User: The target is an exonuclease from Alphaproteobacteria, possibly just one domain of it: MTDIPFEKYVFLDFEASGLDPNSWPIELGVSWITTDFQVETYANLIKPSPDWFEDAWSPISAEVHNIPRRDLDTAPSLDVVARDFLTILGDRIALSDAPAFERHWLETLLQAAQLVNTVQIQDFDATTFQTFPDAALNHIYERMTRGRKKHRAGDDSAKLAEAWAVGLRHLKNGGSKL

The starting design is a 78-residue minibinder: PPEGLDPRLVREEAREILLDLGKSVRRGLDISEALEDAFGIREIYLEYKDVEAFREALEAFDIYFEKIKREYERRRRQ

In silico complex, binder last:
């Protein structure tokens, strides 16, 4: 019996002010797979801490995510978003397709919210390659490479989860039915 | 790493190269070009392995690259 432990994981993506070491998170997206192989998603913009450096706002990054700087002024407080995330996460492990970046932005968020960071972030590719048999990997990564990245944290986190859901459905159906 | 070398974009290219290589191995096709591309990506990762994001990408890359190499060797045994 090949049971993929998908319940152990959530799929995490951030949008950020830029890619520099002083960058800060502007949007959090987290998705997870339910027992029916459906994907659920939480996403919110993040009102920045006054302690975060405004000069880390990158106009080049803004051209990618298309989130106006002023939209953050009315976003949910970083405390609310941080606590919502930890509640959703529970004791699970977060998967990221760029863990070093998500690790930095999550630490920045949790420090600003004055919360202890015990979150485990693992590499999406490493975990996927170790978890799924080769036949499912083709389906997972065909789903990943067909769609455009939308550069919004909710959608991008859901793309990762939906790729796993495709792999799970393939394994359940024995690869003969879609 | 050089300005403009984005580890997230390199990882996307690496995924496509590895998936293509794996397909070619399983189908018994010529793998020379895909294998050269895979080594090219690996050279980039090795050059910048002191950068955490590239080191993590290299580790993930090698997990699947080693599986593909083992499959290739298994299929060559007759």
């Amino acid at each position: 019996m090949t049971d993929i432990p998908f319940e152990k994981y959530v799929f995490l993506d951030f949008e950020a002010s830029g890619l520099d070491p002083n960058s800060w998170p502007i949007e959090l997206g987290v998705s997870w797979i339910t027992t029916d192989f459906q994907v659920e998603t939480y996403a919110n913009l993040i009102k920045p801490s006054p302690d975060w450096f405004e000069d880390a706002w990158s106009p080049i990054s803004a051209e990618v995510h298309n989130i106006p700087r002023r939209d953050l002024d009315t976003a949910p407080s970083l405390d609310v978003v941080a606590r919502d995330f930890l509640t959703i996460l529970g004791d699970r492990i977060a998967l990221s397709d760029a863990p070093a970046f998500e690790r930095h932005w999550l630490e920045t968020l949790l420090q600003a919210a004055q919360l202890v960071n015990t979150v485990q972030i693992q590499d999406f590719d490493a975990t996927t390659f170790q978890t799924f048999p080769d036949a499912a990997l083709n389906h997972i990564y065909e789903r990943m490479t067909r769609g455009r990245k939308k550069h919004r944290a909710g959608d991008d986190s859901a793309k990762l989860a939906e790729a796993w859901a495709v792999g799970l459905r393939h394994l359940k159906n024995g690869g003969s039915k879609l | 790493p050089p300005e403009g070398l984005d580890p997230r974009l390199v990882r996307e290219e690496a995924r496509e190269i590895l998936l293509d290589l794996g397909k070619s191995v399983r189908r018994g096709l010529d793998i020379s070009e895909a294998l050269e591309d895979a080594f090219g990506i690996r050279e980039i990762y090795l050059e910048y392995k002191d950068v955490e994001a590239f080191r993590e990408a290299l580790e993930a890359f090698d997990i699947y690259f080693e599986k593909i190499k083992r499959e290739y060797e298994r299929r060559r045994r007759q």

How does it sit on the target?

Advisor: All structures and binding effects here are computed, and however believable, none is measured. On the binder's first helix, Pro7 and Arg8 lie against target Phe101, while Arg11 and Arg15 meet an acidic patch of target Asp97, Asp123 and Asp125. Binder Leu19, Lys23 and Arg26 follow the target helix bearing Asn138, Tyr141 and Glu142. The binder's third helix runs from target Ala100 and Arg103, past Ala126 and Phe129, to Asp134.

User: Taking that design as the reference, what does p.Tyr45Leu do?

Advisor: Binder Tyr45, on the second helix, has no lasting target contact. The variant ranks far lower, and the calculation cannot place it reliably. Interface contacts don't explain this; the tyrosine may support the binder's own fold.

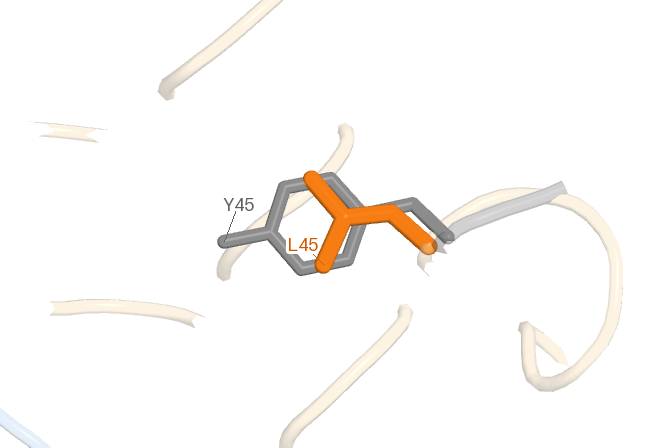
Here p.Tyr45Leu is laid onto the reference pose, old side chain gray and new orange, with no target residue (blue in other close-ups) near enough to draw. Only one of the repeated predictions is pictured each time, with dashes for its possible hydrogen bonds; the description keeps to bonds found in a majority of the models.

User: What about p.Glu16Pro/p.Arg26Glu?

Advisor: On the binder's first helix, Glu16 grazes target Thr145 and Arg26 hydrogen-bonds to target Asn138. The pair is favored by the calculation and becomes the reference. Pro16 rests against Thr145, and Glu26 keeps the hydrogen bond. Binder Glu12, Arg15 and Leu19 gain contact with target Lys149, Met144 and Asn138 respectively, while Arg15 loses packing against target Asp125 but keeps the salt bridge. The helix may settle more snugly, though neither change can be credited alone.

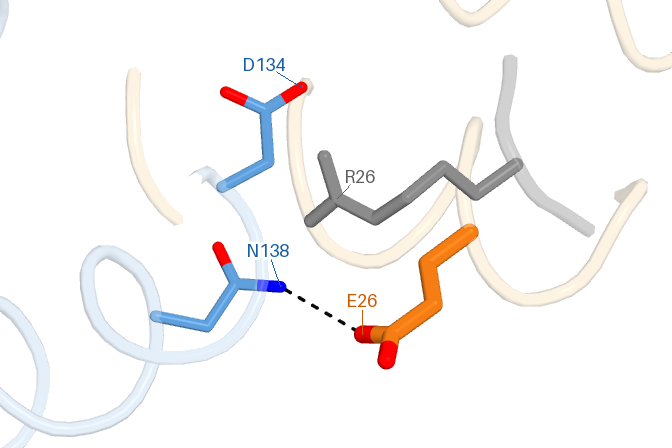
The p.Arg26Glu change appears with target Asp134 and Asn138.

User: And p.Arg15Gln?

Advisor: Binder Arg15 forms salt bridges with target Asp97 and Asp125 and leans on Tyr141 and Met144. Predicted binding is greatly reduced, with no dependable pose. Glutamine is shorter and neutral, so it probably cannot satisfy those aspartates.

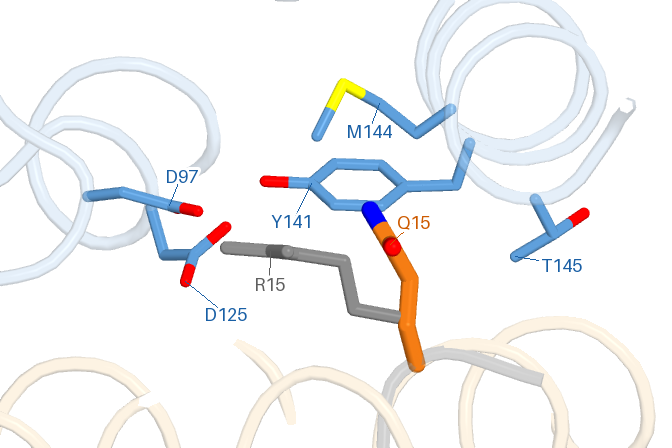
Laid onto the reference pose, p.Arg15Gln is shown with target Asp97, Asp125, Tyr141 and Met144.

User: How does p.Arg11Gln/p.Ala60Val fare?

Advisor: Binder Arg11 pairs with target Asp123 and Asp125 and hydrogen-bonds to the Asp97 backbone. Binder Ala60, on the third helix, sits against target Asp125 and Ala126. The calculation strongly disfavors this variant and finds no convincing placement. Lost charge, crowding by the branched valine, or both could be responsible.

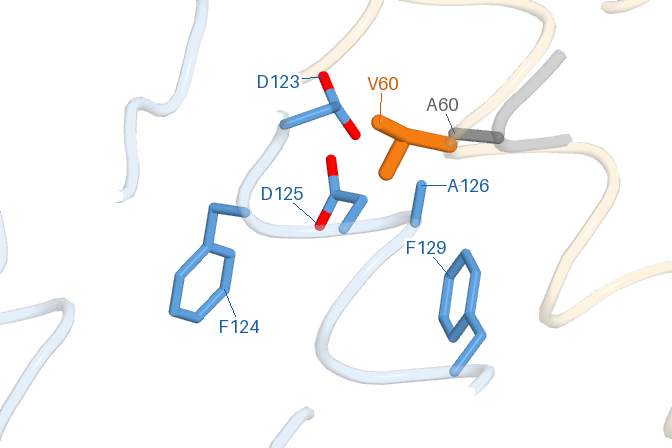
The p.Ala60Val change is overlaid on the reference pose near target Asp125, Ala126 and Phe129.

User: What happens with p.Asp6Met?

Advisor: Asp6, in a binder loop, just brushes the target's Leu19. The change is expected to hurt considerably. Methionine lies against that leucine, while binder Arg8 leaves target Phe101 and pairs with target Glu102. That shift may cost more than the added hydrophobic contact returns.

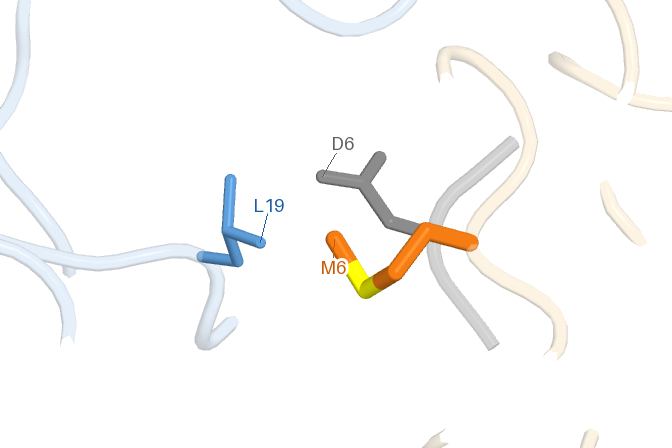
The p.Asp6Met change is drawn beside target Leu19.

User: What about p.Arg8His?

Advisor: Binder Arg8 lies across target Ala98 and Phe101. This variant ranks lower. Histidine only skims target Ala98 and Lys149, suggesting that it lacks the reach to cover the Phe101 ring.

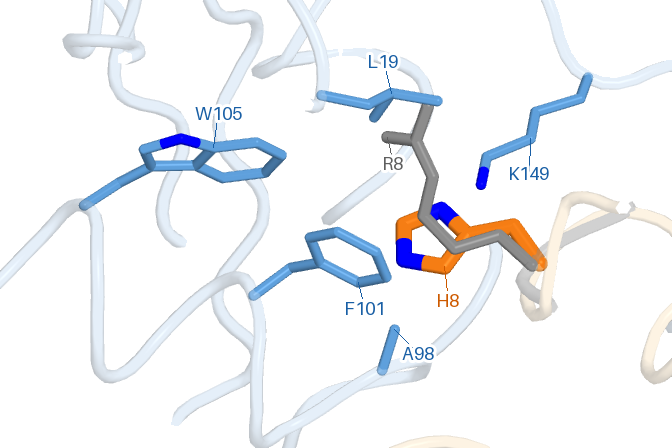
Target Ala98, Phe101 and Lys149 accompany p.Arg8His.

User: And p.Arg11Ile/p.Arg15Ala?

Advisor: Between them, these binder arginines form salt bridges to target Asp97, Asp123 and Asp125. Predicted binding is sharply reduced, and no trustworthy complex emerges. Nonpolar replacements presumably leave the acidic patch without partners, though their separate effects are unknown.

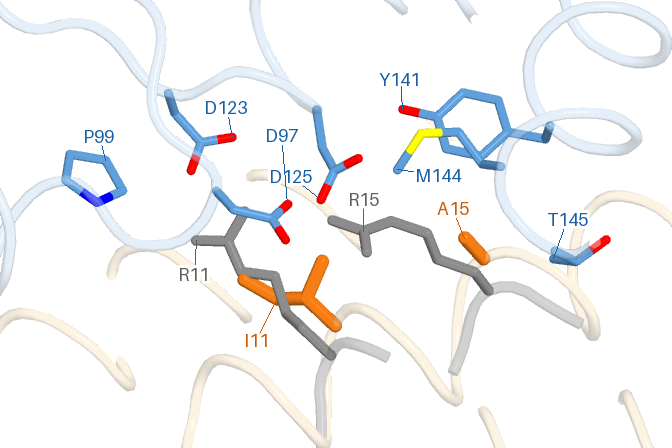
The reference pose carries p.Arg11Ile/p.Arg15Ala near target Asp97, Asp123, Asp125 and Tyr141.

User: What does p.Arg11Ala/p.Lys23Glu do?

Advisor: Binder Arg11 engages the acidic patch, and Lys23, farther along the same helix, pairs with target Glu142. The combination is heavily disfavored by the calculation, leaving its position uncertain. Alanine cannot form salt bridges and glutamate may repel Glu142, so either change could contribute.

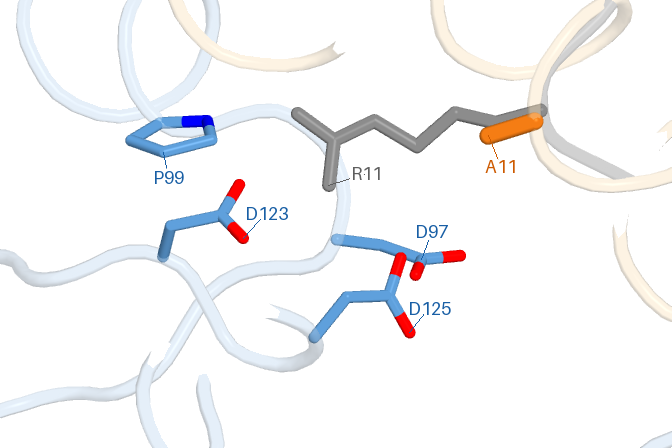
On the reference pose, p.Arg11Ala appears with target Asp97, Asp123 and Asp125.

User: How about p.Lys67His?

Advisor: Lys67, on the binder's third helix, forms a salt bridge with target Asp134, touches Phe129 and Leu137, and hydrogen-bonds to the Phe129 backbone. The change is expected to hurt. Histidine contacts only Asp134, with a hydrogen bond replacing the salt bridge. Being shorter and mostly neutral, it probably cannot span the same site.

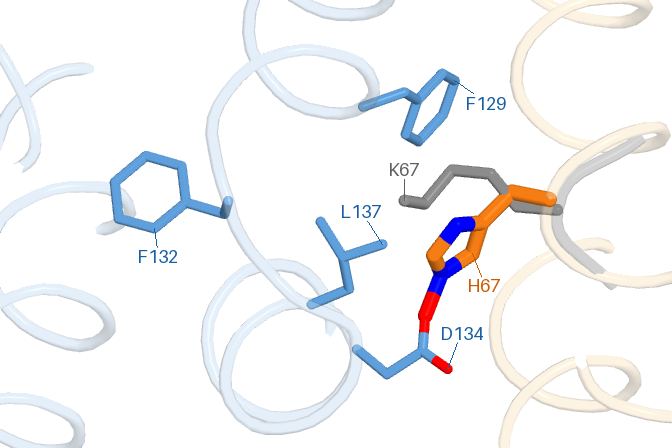
The p.Lys67His change is shown with target Phe129, Asp134 and Leu137.

User: And p.Ala60Gln/p.Ile63Val?

Advisor: Binder Ala60 meets target Asp125 and Ala126, and binder Ile63, a turn away, covers target Ala126, Phe129 and Gln130. The variant ranks much lower and has no reliable pose. Glutamine may be too large for the alanine's space, while valine offers less hydrophobic surface than isoleucine.

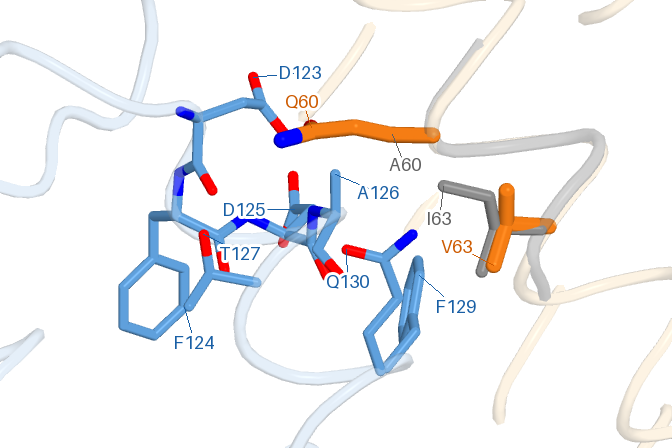
Overlaid on the reference pose, p.Ala60Gln/p.Ile63Val faces target Asp125, Ala126, Phe129 and Gln130.

User: What comes of p.Leu46Glu?

Advisor: Leu46, on the binder's second helix, makes no consistent target contact. Predicted binding is improved, and this becomes the reference, with Pro16 and Glu26 retained. Glu46 has no regular target partner either, and binder Glu12 loses its packing against target Lys149. The contacts don't account for the gain; an effect on the binder's own structure is possible.

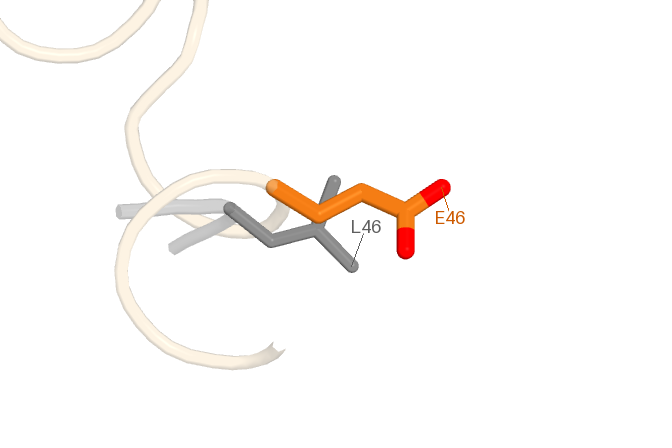
The p.Leu46Glu change has no target residue close enough to draw.

User: What about p.Arg11Glu/p.Glu12Gln?

Advisor: In this reference, binder Arg11 forms salt bridges with target Asp123 and Asp125, as binder Glu12 does with target Lys149. The pair is expected to hurt badly, and its placement is unresolved. A likely cause is glutamate facing the aspartates, although neutralizing Glu12 may matter too.

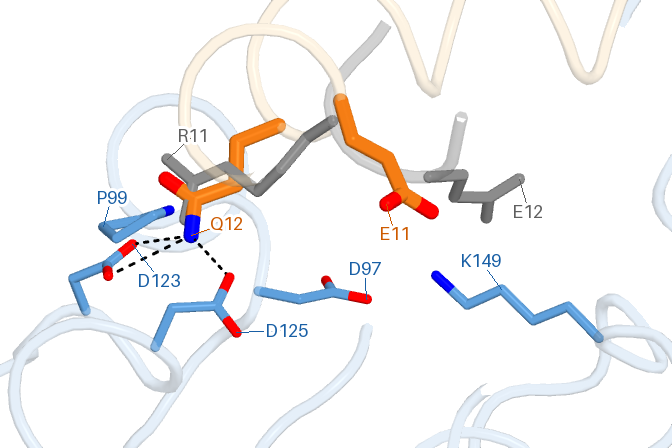
Target Asp97, Asp123, Asp125 and Lys149 are drawn around p.Arg11Glu/p.Glu12Gln.

User: How does p.Ala53Arg/p.Lys67Met compare?

Advisor: On the binder's third helix, Ala53 touches target Phe101, and Lys67 engages target Phe129, Asp134 and Leu137. The variant ranks far below the reference, without a credible pose. Arginine might crowd Phe101, and methionine lacks the charge to pair with Asp134.

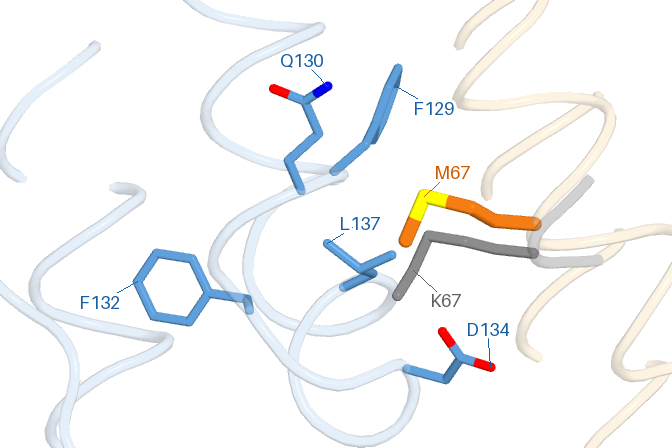
The p.Lys67Met change is laid onto the reference pose beside target Phe129, Asp134 and Leu137.

User: What does p.Tyr45Leu do in the current reference?

Advisor: Binder Tyr45 still has no persistent target contact. The calculation disfavors the change here too. Leu45 gains no partner, binder Ala60 loses target Ala126, and binder Lys67 loses its hydrogen bond to target Phe129, although binder Glu71 moves clear of the like-charged target Asp134. These distant shifts suggest that the tyrosine helps position the third helix.

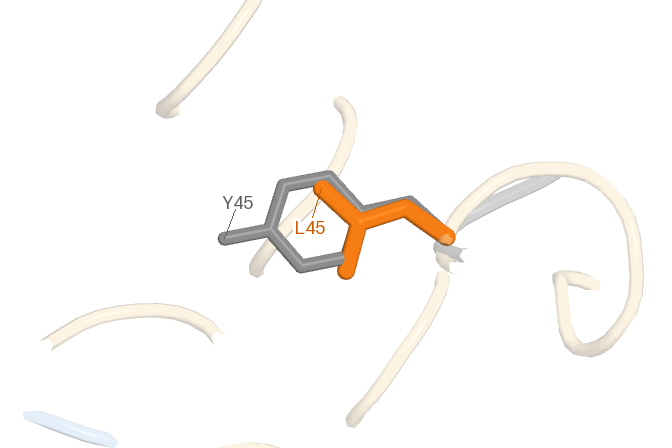
For p.Tyr45Leu, the old binder is laid onto the new pose, with no target residue near enough to draw.

User: And p.Leu19Met?

Advisor: The binder's Leu19 nestles among target Asn138, Tyr141 and Glu142. Predicted binding is reduced. Methionine keeps Tyr141 but trades the others for target Phe129. Binder Lys67 stops packing against that ring, while binder Lys23 gains target Asn138. Branched leucine may simply fit this spot better.

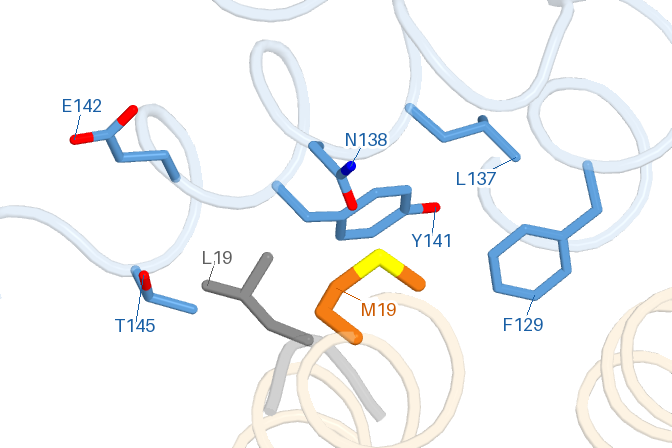
The p.Leu19Met change sits among target Phe129, Asn138, Tyr141 and Glu142.

User: What happens with p.Glu52Ile/p.Tyr64Arg?

Advisor: On the binder's third helix, Glu52 touches target Ala100 and pairs with target Arg103, while Tyr64 rests on target Phe129. The variant ranks higher and becomes the reference. Ile52 only grazes Ala100, but Arg64 lies along target Phe129 and Leu137 and forms a salt bridge with Asp134. Binder Lys67 gives up packing against Phe129 and Leu137, and binder Glu71 no longer sits close to Asp134. Arginine's long stem and charged tip plausibly suit this mixed surface, but its effect isn't isolated.

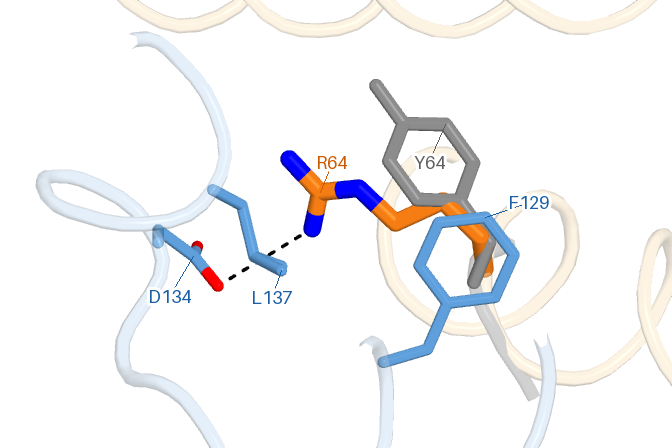
The p.Tyr64Arg change appears with target Phe129, Asp134 and Leu137.

User: How about p.Glu12Met/p.Arg15Glu?

Advisor: Binder Glu12 touches target Lys149, and binder Arg15 still links target Asp97 and Asp125 while contacting Tyr141 and Met144. The pair is strongly disfavored by the calculation, which settles on no pose. Reversing the charge beside the aspartates probably causes repulsion; the methionine's share is unknown.

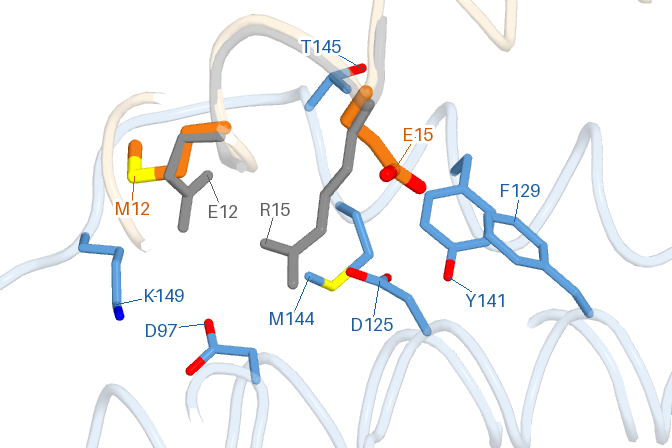
On the reference pose, p.Glu12Met/p.Arg15Glu is shown with target Asp97, Asp125, Tyr141 and Lys149.

User: Which design ranks highest overall?

Advisor: The one carrying p.Glu16Pro/p.Arg26Glu/p.Leu46Glu/p.Glu52Ile/p.Tyr64Arg ranks far above the start and has a confidently predicted interface. Its sequence is: PPEGLDPRLVREEARPILLDLGKSVERGLDISEALEDAFGIREIYEEYKDVIAFREALEAFDIRFEKIKREYERRRRQ

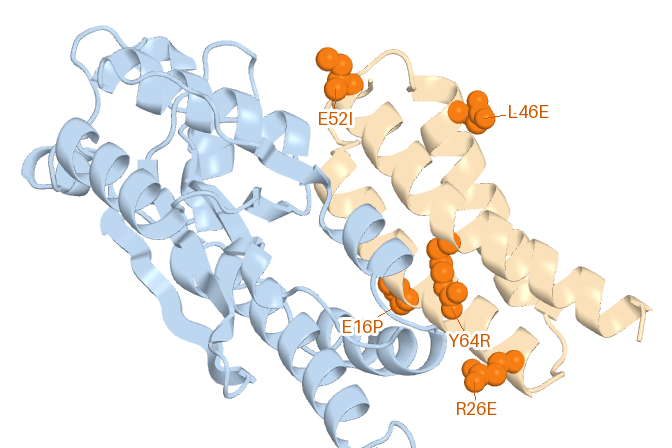
The whole final complex shows the target pale blue, the binder pale orange, and side chains differing from the start as orange spheres.

User: What does this target want from a binder?

Advisor: The predictions favor long, positive side chains at binder positions 11 and 15, facing target Asp97, Asp123 and Asp125. The evidence is direct for Arg15, whereas Arg11 changes only alongside other residues. They also favor Lys67 near target Asp134, joined by Arg64, which arrives with Ile52 and covers target Phe129 and Leu137.

Around these charges, fit appears to matter. The preferred binder keeps Arg8 over target Phe101, Leu19 against target Tyr141, and Asp6 in its loop. Paired changes give less direct support for binder Pro16 and Glu26, Lys23 opposite target Glu142, hydrophobic Ile63, and small alanines at 53 and 60. Away from the interface, binder Tyr45 and Glu46 each rank above leucine.

The predictions argue against neutral or acidic residues facing the aspartate patch, histidine at binder positions 8 or 67, methionine at 6 or 19 and, more tentatively, extra bulk where the third helix's alanines meet the target.